# Binding a TACK group kinase with a minibinder

The target is a non-specific serine/threonine protein kinase from the TACK group.

Target sequence: MKLIKKGAEGDLFLTKWNDQKAILKERKQKNYRNSELDNRIRKQRTIRESEIISEVKSFGISSPLVFFVDTKKCIIIMQYISGTLIHELPKSKLILNCKKIGKIVGTMHKNGIMHGDLTTSNFILSNNKIFVIDFGLAIRTRKPEDHAVDLRLFKEILNSAHASEMKKAWANFLDGYRTIVGASKFNKVSNLVSIIESRGRYATVV

Starting binder sequence: MSKLTRDWFALRAIQKFDSIFEKYKDELTLEEVSEFAESVVELAKDELIKEEAKSFLEAFLKR

The predicted pose of the binder on its target:
């Protein structure tokens, strides 16, 4: 078992499941929490994440197949996705794939899911399909203001990590999103993104 | 701002502070840890998120 990524919402390991590559996500104990609080937090988030990963599949979204969940050890074992992170694509391919990402995000929002961590490193291009990963901050909500937070996150990632392609990538993302959620929902969410941006320009570290 | 959005922002703040606390807690002051915990408690609506934020202060005081 090989560590791939360390994170606040769990560590990712490359492992095997029935002799095939798999991803193991483990939420380890945090030393700043007492044991009872820590167990409740880790168990709740592990269960919710595994449920959402499977639920978005029912909407037609490509997500990892969940093979096993251990709620006591706070482990999810799931499908390994072989492909290229959207983050690492050439500029032209990143821009083109942002329309597909917009459709995926629109589909999640239409079905009451906010991803909560929309970075270009959480999308994998594999055999012309885009897989969505890392639902560790995902929540169930149909509120347009919550969906607008999701869109603002993606815009911020484009601005910070993909500045030169940001305008075209964002336009393509919005085009895909609008195609799925429709003009009325799109206009409402877009207005809310603008409101968040006016506050976000002054967002600070506490 | 909706309850879920407040809780989402609170969790993001905890995520970032967790990295700082894990690496630099010997360089943090009681004021810094207390102000962080208080700001998250004021922001969040979910009681478990509030408890998580307070846990940094509890851990800091026990070191």
């Amino acid at each position: 078992m090989k560590l791939i990524k360390k994170g606040a919402e769990g560590d990712l390991f490359l492992t095997k499941w029935n002799d095939q590559k798999a991803i193991l996500k483990e939420r380890k104990q945090k030393n700043y929490r007492n044991s009872e609080l820590d167990n409740r937090i880790r168990k709740q988030r592990t269960i919710r994440e595994s449920e959402i990963i499977s639920e978005v599949k029912s909407f037609g979204i490509s997500s990892p197949l969940v093979f096993f969940v251990d709620t006591k050890k706070c482990i999810i074992i799931m499908q390994y996705i072989s492909g290229t992170l959207i983050h690492e694509l050439p500029k032209s391919k990143l821009i083109l794939n942002c329309k597909k990402i917009g459709k995926i995000v629109g589909t999640m929002h239409k079905n009451g899911i906010m991803h909560g961590d929309l970075t270009t490193s959480n999308f994998i291009l594999s055999n012309n399909k885009i897989f969505v990963i890392d639902f560790g901050l995902a929540i169930r909500t149909r509120k347009p203001e919550d969906h607008a937070v999701d869109l603002r996150l993606f815009k911020e990632i484009l601005n910070s990590a993909h500045a030169s392609e940001m305008k075209k990538a964002w336009a393509n993302f919005l085009d895909g999103y609008r195609t799925i959620v429709g003009a009325s929902k799109f206009n409402k969410v877009s207005n809310l993104v603008s409101i968040i941006e006016s506050r976000g320009r002054y967002a600070t570290v506490v | 701002m909706s309850k879920l959005t407040r809780d989402w922002f609170a969790l993001r703040a905890i995520q970032k502070f967790d990295s700082i606390f894990e690496k630099y807690k010997d360089e943090l002051t009681l004021e810094e840890v207390s102000e962080f915990a208080e700001s998250v408690v004021e922001l969040a609506k979910d009681e478990l998120i509030k408890e998580e934020a307070k846990s940094f202060l509890e851990a800091f005081l026990k070191r």

None of these binders has been made or tested; all structures and outcomes are computed predictions.

## Helices 1 and 3 and the target's Tyr32 loop

Is Glu52Arg + Glu58Asn a good idea or a bad idea for binding? A bad idea: predicted binding drops, and the starting design remains the current lead. On binder helix 3, Glu52 forms salt bridges with target Arg33 and Arg45, while Glu58 has no lasting contact. The variant cannot be placed reliably on the target. Repulsion between arginines is a likely cause, though neither change is tried alone.

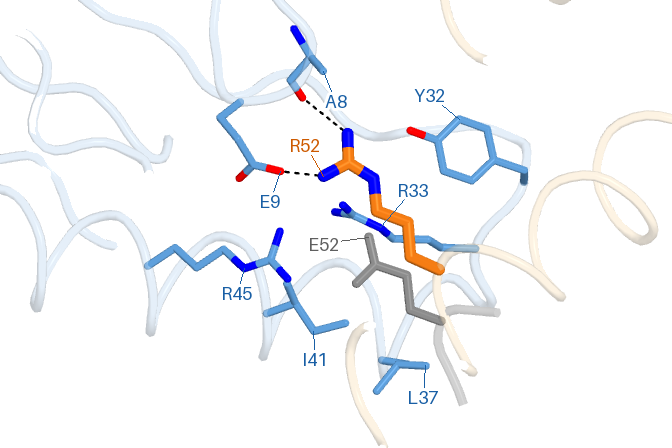
Glu52Arg near target Arg33, Ile41 and Arg45, with the old side chain gray, the new one orange and target residues blue. The close-ups each come from a single predicted structure, whose polar contacts are dashed; the description keeps to bonds found in a majority of the models.

Is binding gained or reduced with Phe9Tyr + Phe21Trp? Gained, by a large predicted margin, and both helix 1 changes are carried forward. Binder Tyr9 only grazes target Val149, which the phenylalanine rested against. Binder Trp21 keeps the packing against target Tyr32 and adds a hydrogen bond to target Asn31. Tryptophan's ring NH offers a donor that phenylalanine lacks, which may help, but the credit belongs to the pair.

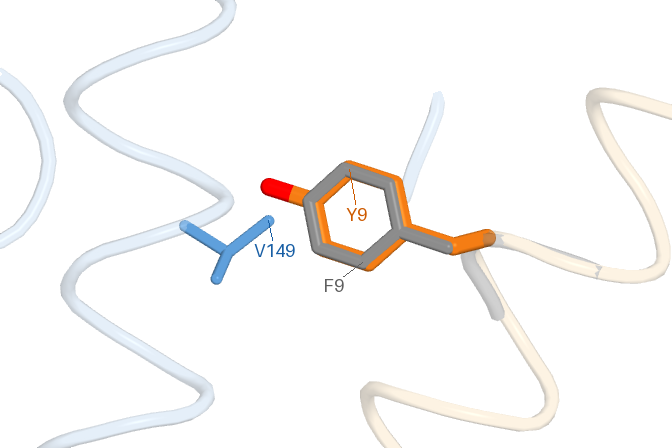
Phe9Tyr beside target Val149.

Does Asp18Ser make this binder stickier to the target? Yes, it is predicted to be stickier, and the change joins the current lead. This helix 1 position gives up a salt bridge with target Lys30 and settles against target Tyr32. Binder Glu22 now pairs with that lysine, so the small serine may suit the loop while a neighbor takes over the charge pairing.

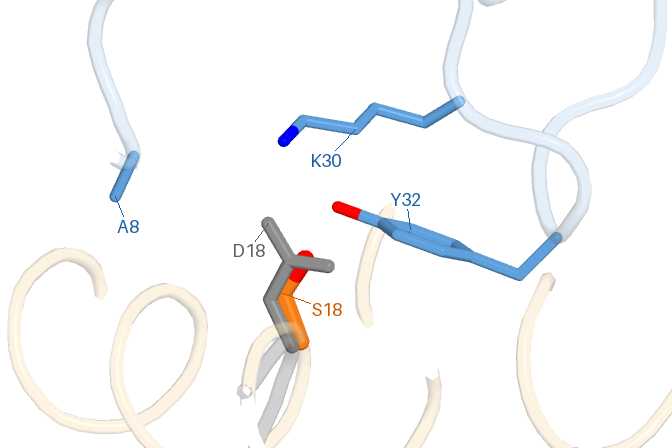
Asp18Ser with target Lys30 and Tyr32.

Is Phe56Asp expected to enhance or reduce affinity? It is expected to reduce it sharply, and is not kept. Binder Phe56, on helix 3, lies against target Tyr32; with aspartate, no dependable bound arrangement emerges. A short, charged side chain is probably a poor substitute for a broad aromatic surface.

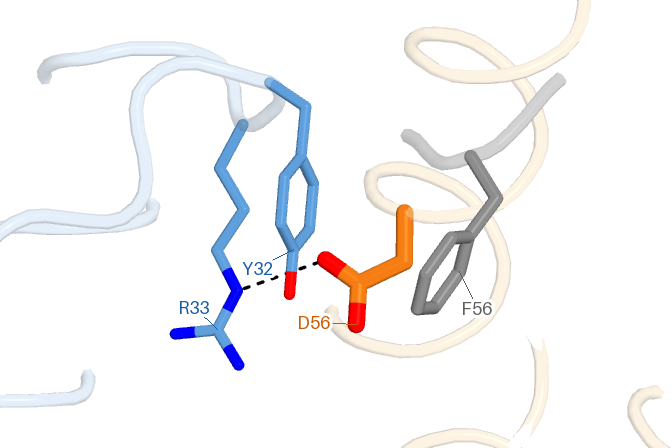
Phe56Asp with target Tyr32 and Arg33.

## The start of helix 1 and the polar contacts of helix 3

Is Trp8Gln a good or a bad idea? A bad one: modelled binding falls steeply, so the tryptophan stays. From helix 1, binder Trp8 nestles against target Met114, Gly116, Val149 and Leu153 and hydrogen bonds to the Gly116 backbone. Glutamine reaches target Met114 and Ile139 and bonds to the Leu137 backbone, but apparently cannot fill this largely nonpolar site as the ring does.

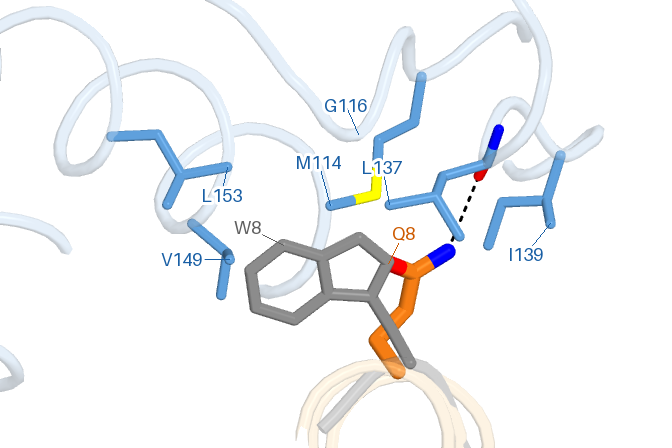
Trp8Gln among target Met114, Gly116, Leu137, Ile139, Val149 and Leu153.

Is binding gained or reduced with Glu22Arg + Glu51Gly? Reduced, according to the prediction, and the pair is dropped. Two salt bridges disappear: binder Glu22 with target Lys30, and binder Glu51 with target Arg40. Glycine also retains little of the contact with target Leu37 and may loosen helix 3. This round cannot divide the cost between the changes.

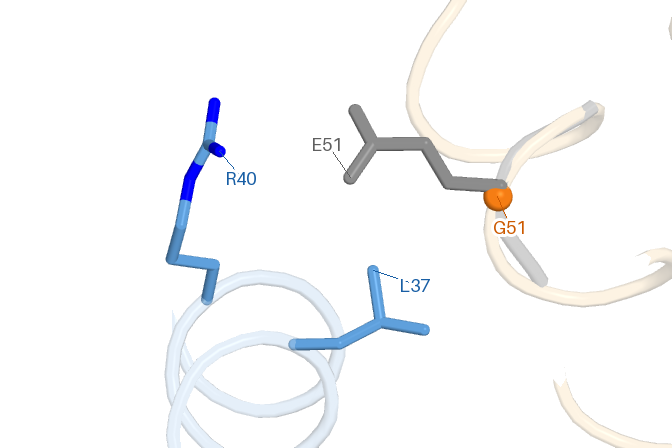
Glu51Gly with target Leu37 and Arg40.

Does Leu4Ala make the binder stickier? Yes, stickier in the prediction, and this becomes the current lead. Binder Leu4, early in helix 1, leans on target Thr141, whereas alanine only brushes target Ile139, Thr141 and Asp146. Packing against target Leu153 and Val205 is lost elsewhere, so the contacts do not explain the gain.

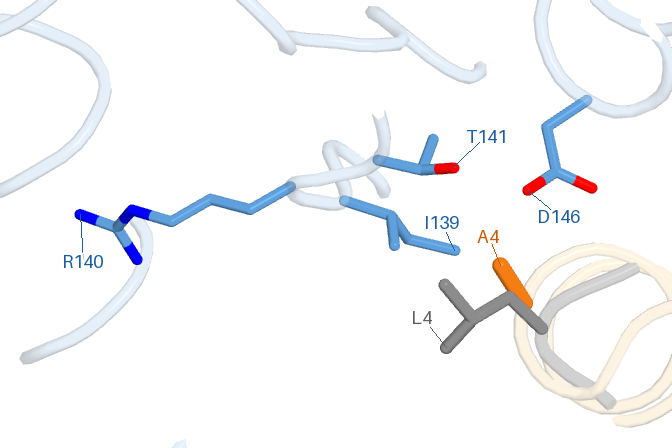
Leu4Ala near target Ile139, Thr141 and Asp146.

Should Ser55Asp enhance affinity or reduce it? It is expected to reduce it, so serine stays. On helix 3, binder Ser55 touches target Tyr32 and hydrogen bonds to its backbone. Aspartate touches more of that loop and bonds to the target's Asn34 backbone instead. Meanwhile, binder Ser18 leaves target Tyr32 and binder Glu51 loses its salt bridge to target Arg40, suggesting that accommodating aspartate disturbs the surrounding fit.

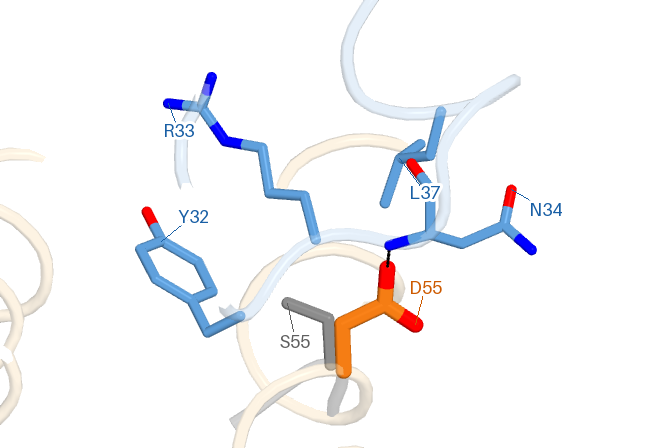
Ser55Asp beside target Tyr32, Arg33 and Asn34.

## Charged positions across the three helices

Is Arg12Met a good idea or a bad idea? Neither, really: predicted binding holds steady, and the current lead stands. Binder Arg12, on helix 1, only skims target Leu137, Leu153 and Val206, and methionine skims just Leu137. With such light contact, the charge seems to matter little.

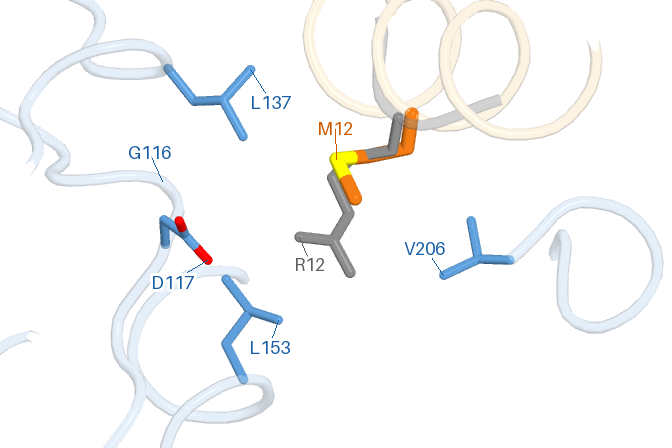
Arg12Met near target Leu137, Leu153 and Val206.

Is binding gained or reduced with Glu38Asp? Neither; computed binding is about the same, and the change is left out. Neither acid at this helix 2 position keeps a contact with the target, so shortening the side chain probably has little to disrupt.

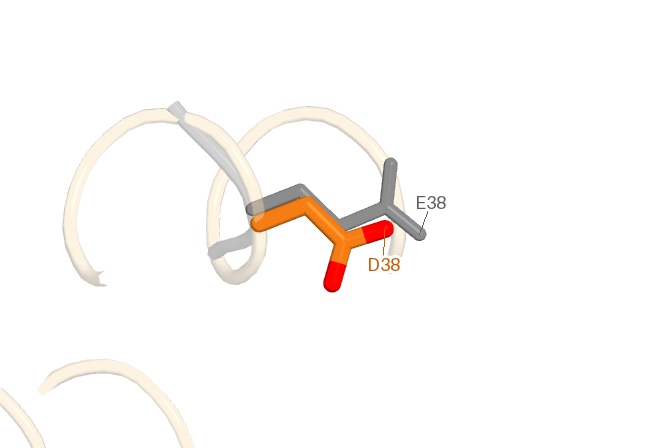
Glu38Asp, with no target residue close enough to draw.

Does Glu58Asp make the binder stickier? No, it is predicted to be about equally sticky, and glutamate stays. Binder Glu58, on helix 3, just reaches target Asn34. The shorter aspartate loses that faint contact, which appears to contribute little.

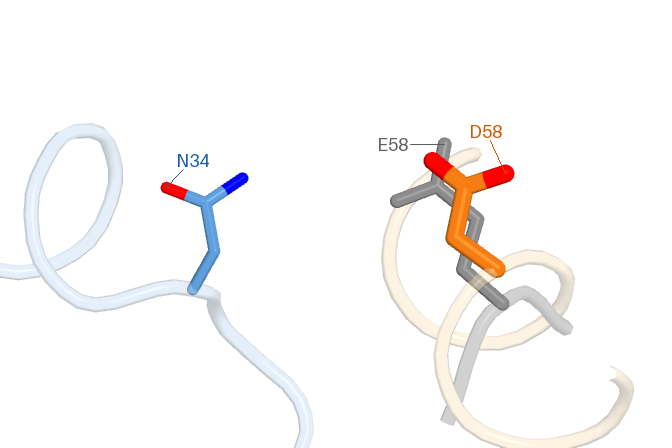
Glu58Asp near target Asn34.

## The packing face of helix 3

Is Ser18Ala + Leu48Val expected to enhance or reduce affinity? It is expected to do neither, and the pair is not adopted. Binder Ala18 still rests on target Tyr32, and binder Val48, on helix 3, still meets target Ile41. Both smaller side chains seem able to preserve the packing, although opposing effects could be cancelling.

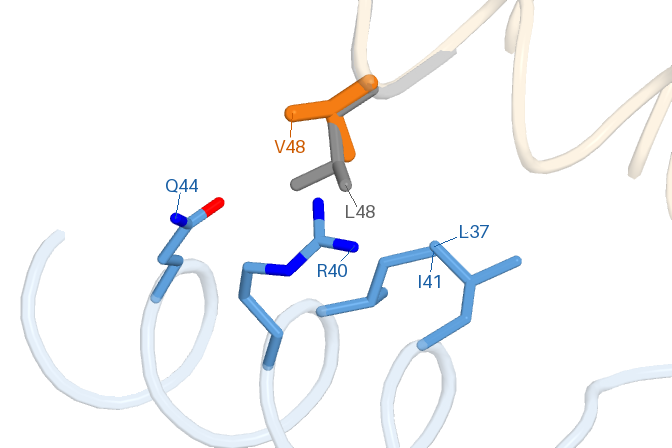
Leu48Val near target Leu37, Arg40, Ile41 and Gln44.

Is Phe56Ile a good or a bad idea for binding? A bad idea; predicted binding drops, and phenylalanine is retained. Isoleucine still contacts target Tyr32, and their backbones form a hydrogen bond. However, that tyrosine loses its hydrogen bond with binder Glu52 and its packing with binder Ser55. Taken with the aspartate round, this suggests that a nonpolar side chain does part of the job, but a flat ring fits better.

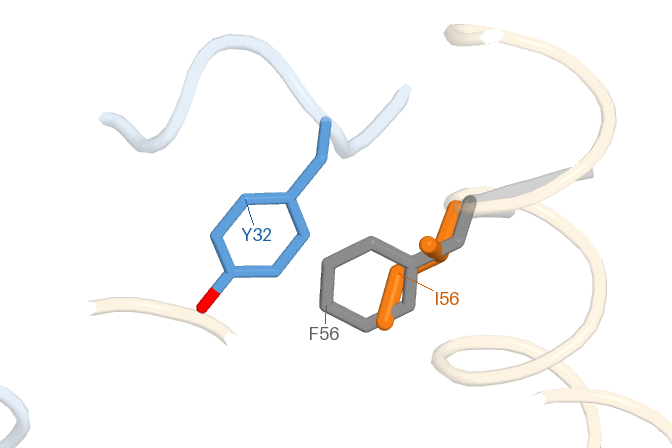
Phe56Ile beside target Tyr32.

## The binder's N-terminal loop and helix 1

Is binding gained or reduced with Thr5Met + Gln15Leu? Neither; modelled binding hardly moves, so the current lead stays. Binder position 5 trades a hydrogen bond to target Asp146 for packing against target Met114, Asp146 and Val149. Binder Leu15 keeps glutamine's contacts with target Ala8 and Leu137 and adds Glu9. The extra packing may merely offset lost hydrogen bonding, including a backbone bond between binder Ser2 and target Glu145.

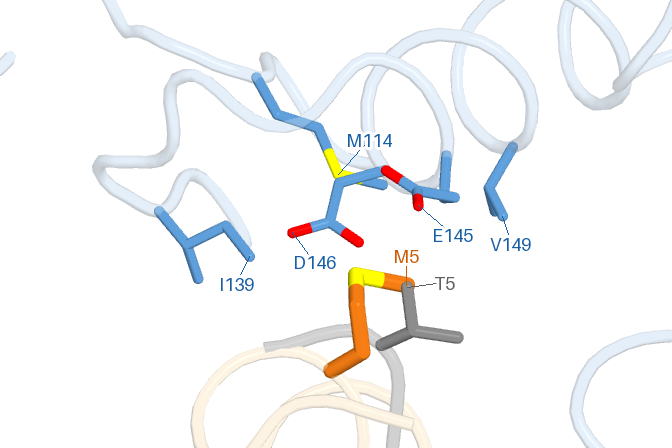
Thr5Met with target Met114, Asp146 and Val149.

Does Ser2Tyr + Trp8Gln make the binder stickier? No, it is predicted to be far less sticky, and is set aside. In the binder's opening loop, Ser2 hydrogen bonds to target Glu145 and Asp146; tyrosine instead lies against target Ile195. Binder Gln8 keeps the bond to the target's Gly116 backbone but loses tryptophan's packing. Trp8Gln is already very costly alone, so the effect of Ser2Tyr remains uncertain.

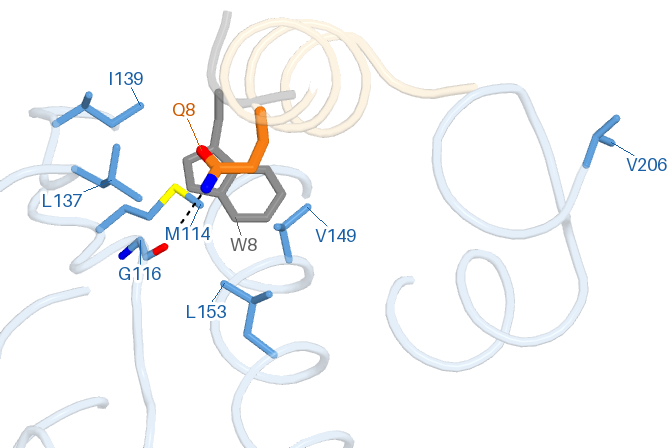
Trp8Gln among target Met114, Gly116, Ile139 and Val149.

## The whole interface

The best design overall carries Leu4Ala + Phe9Tyr + Asp18Ser + Phe21Trp. It is predicted to bind far better than the starting design, with a confidently modelled interface.

Final binder sequence: MSKATRDWYALRAIQKFSSIWEKYKDELTLEEVSEFAESVVELAKDELIKEEAKSFLEAFLKR

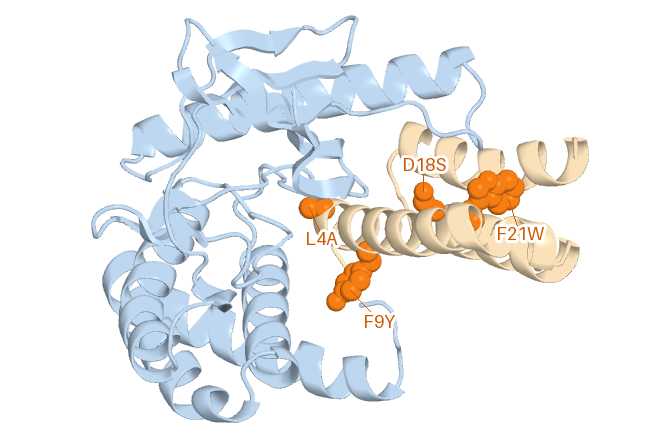
The final complex, with the target pale blue, the binder pale orange and side chains that differ from the start as orange spheres.

The predictions favor two aromatic anchors on the binder: Trp8 against target Met114, Gly116, Ile139 and Val149, and Phe56 against target Tyr32. Around that tyrosine, they favor serine at binder position 55 and a small, uncharged residue at 18. They also favor binder Trp21 together with Tyr9, and alanine over leucine at position 4.

Acids at binder positions 22, 51 and 52 appear to suit target Lys30, Arg40 and the Arg33 and Arg45 pair, respectively, though that evidence comes from paired changes. Binder positions 12, 38 and 58 tolerate the substitutions tried. The predictions argue against glutamine at binder position 8, aspartate or isoleucine at 56, aspartate at 55, and removing or reversing the negative charges that face the target's basic residues.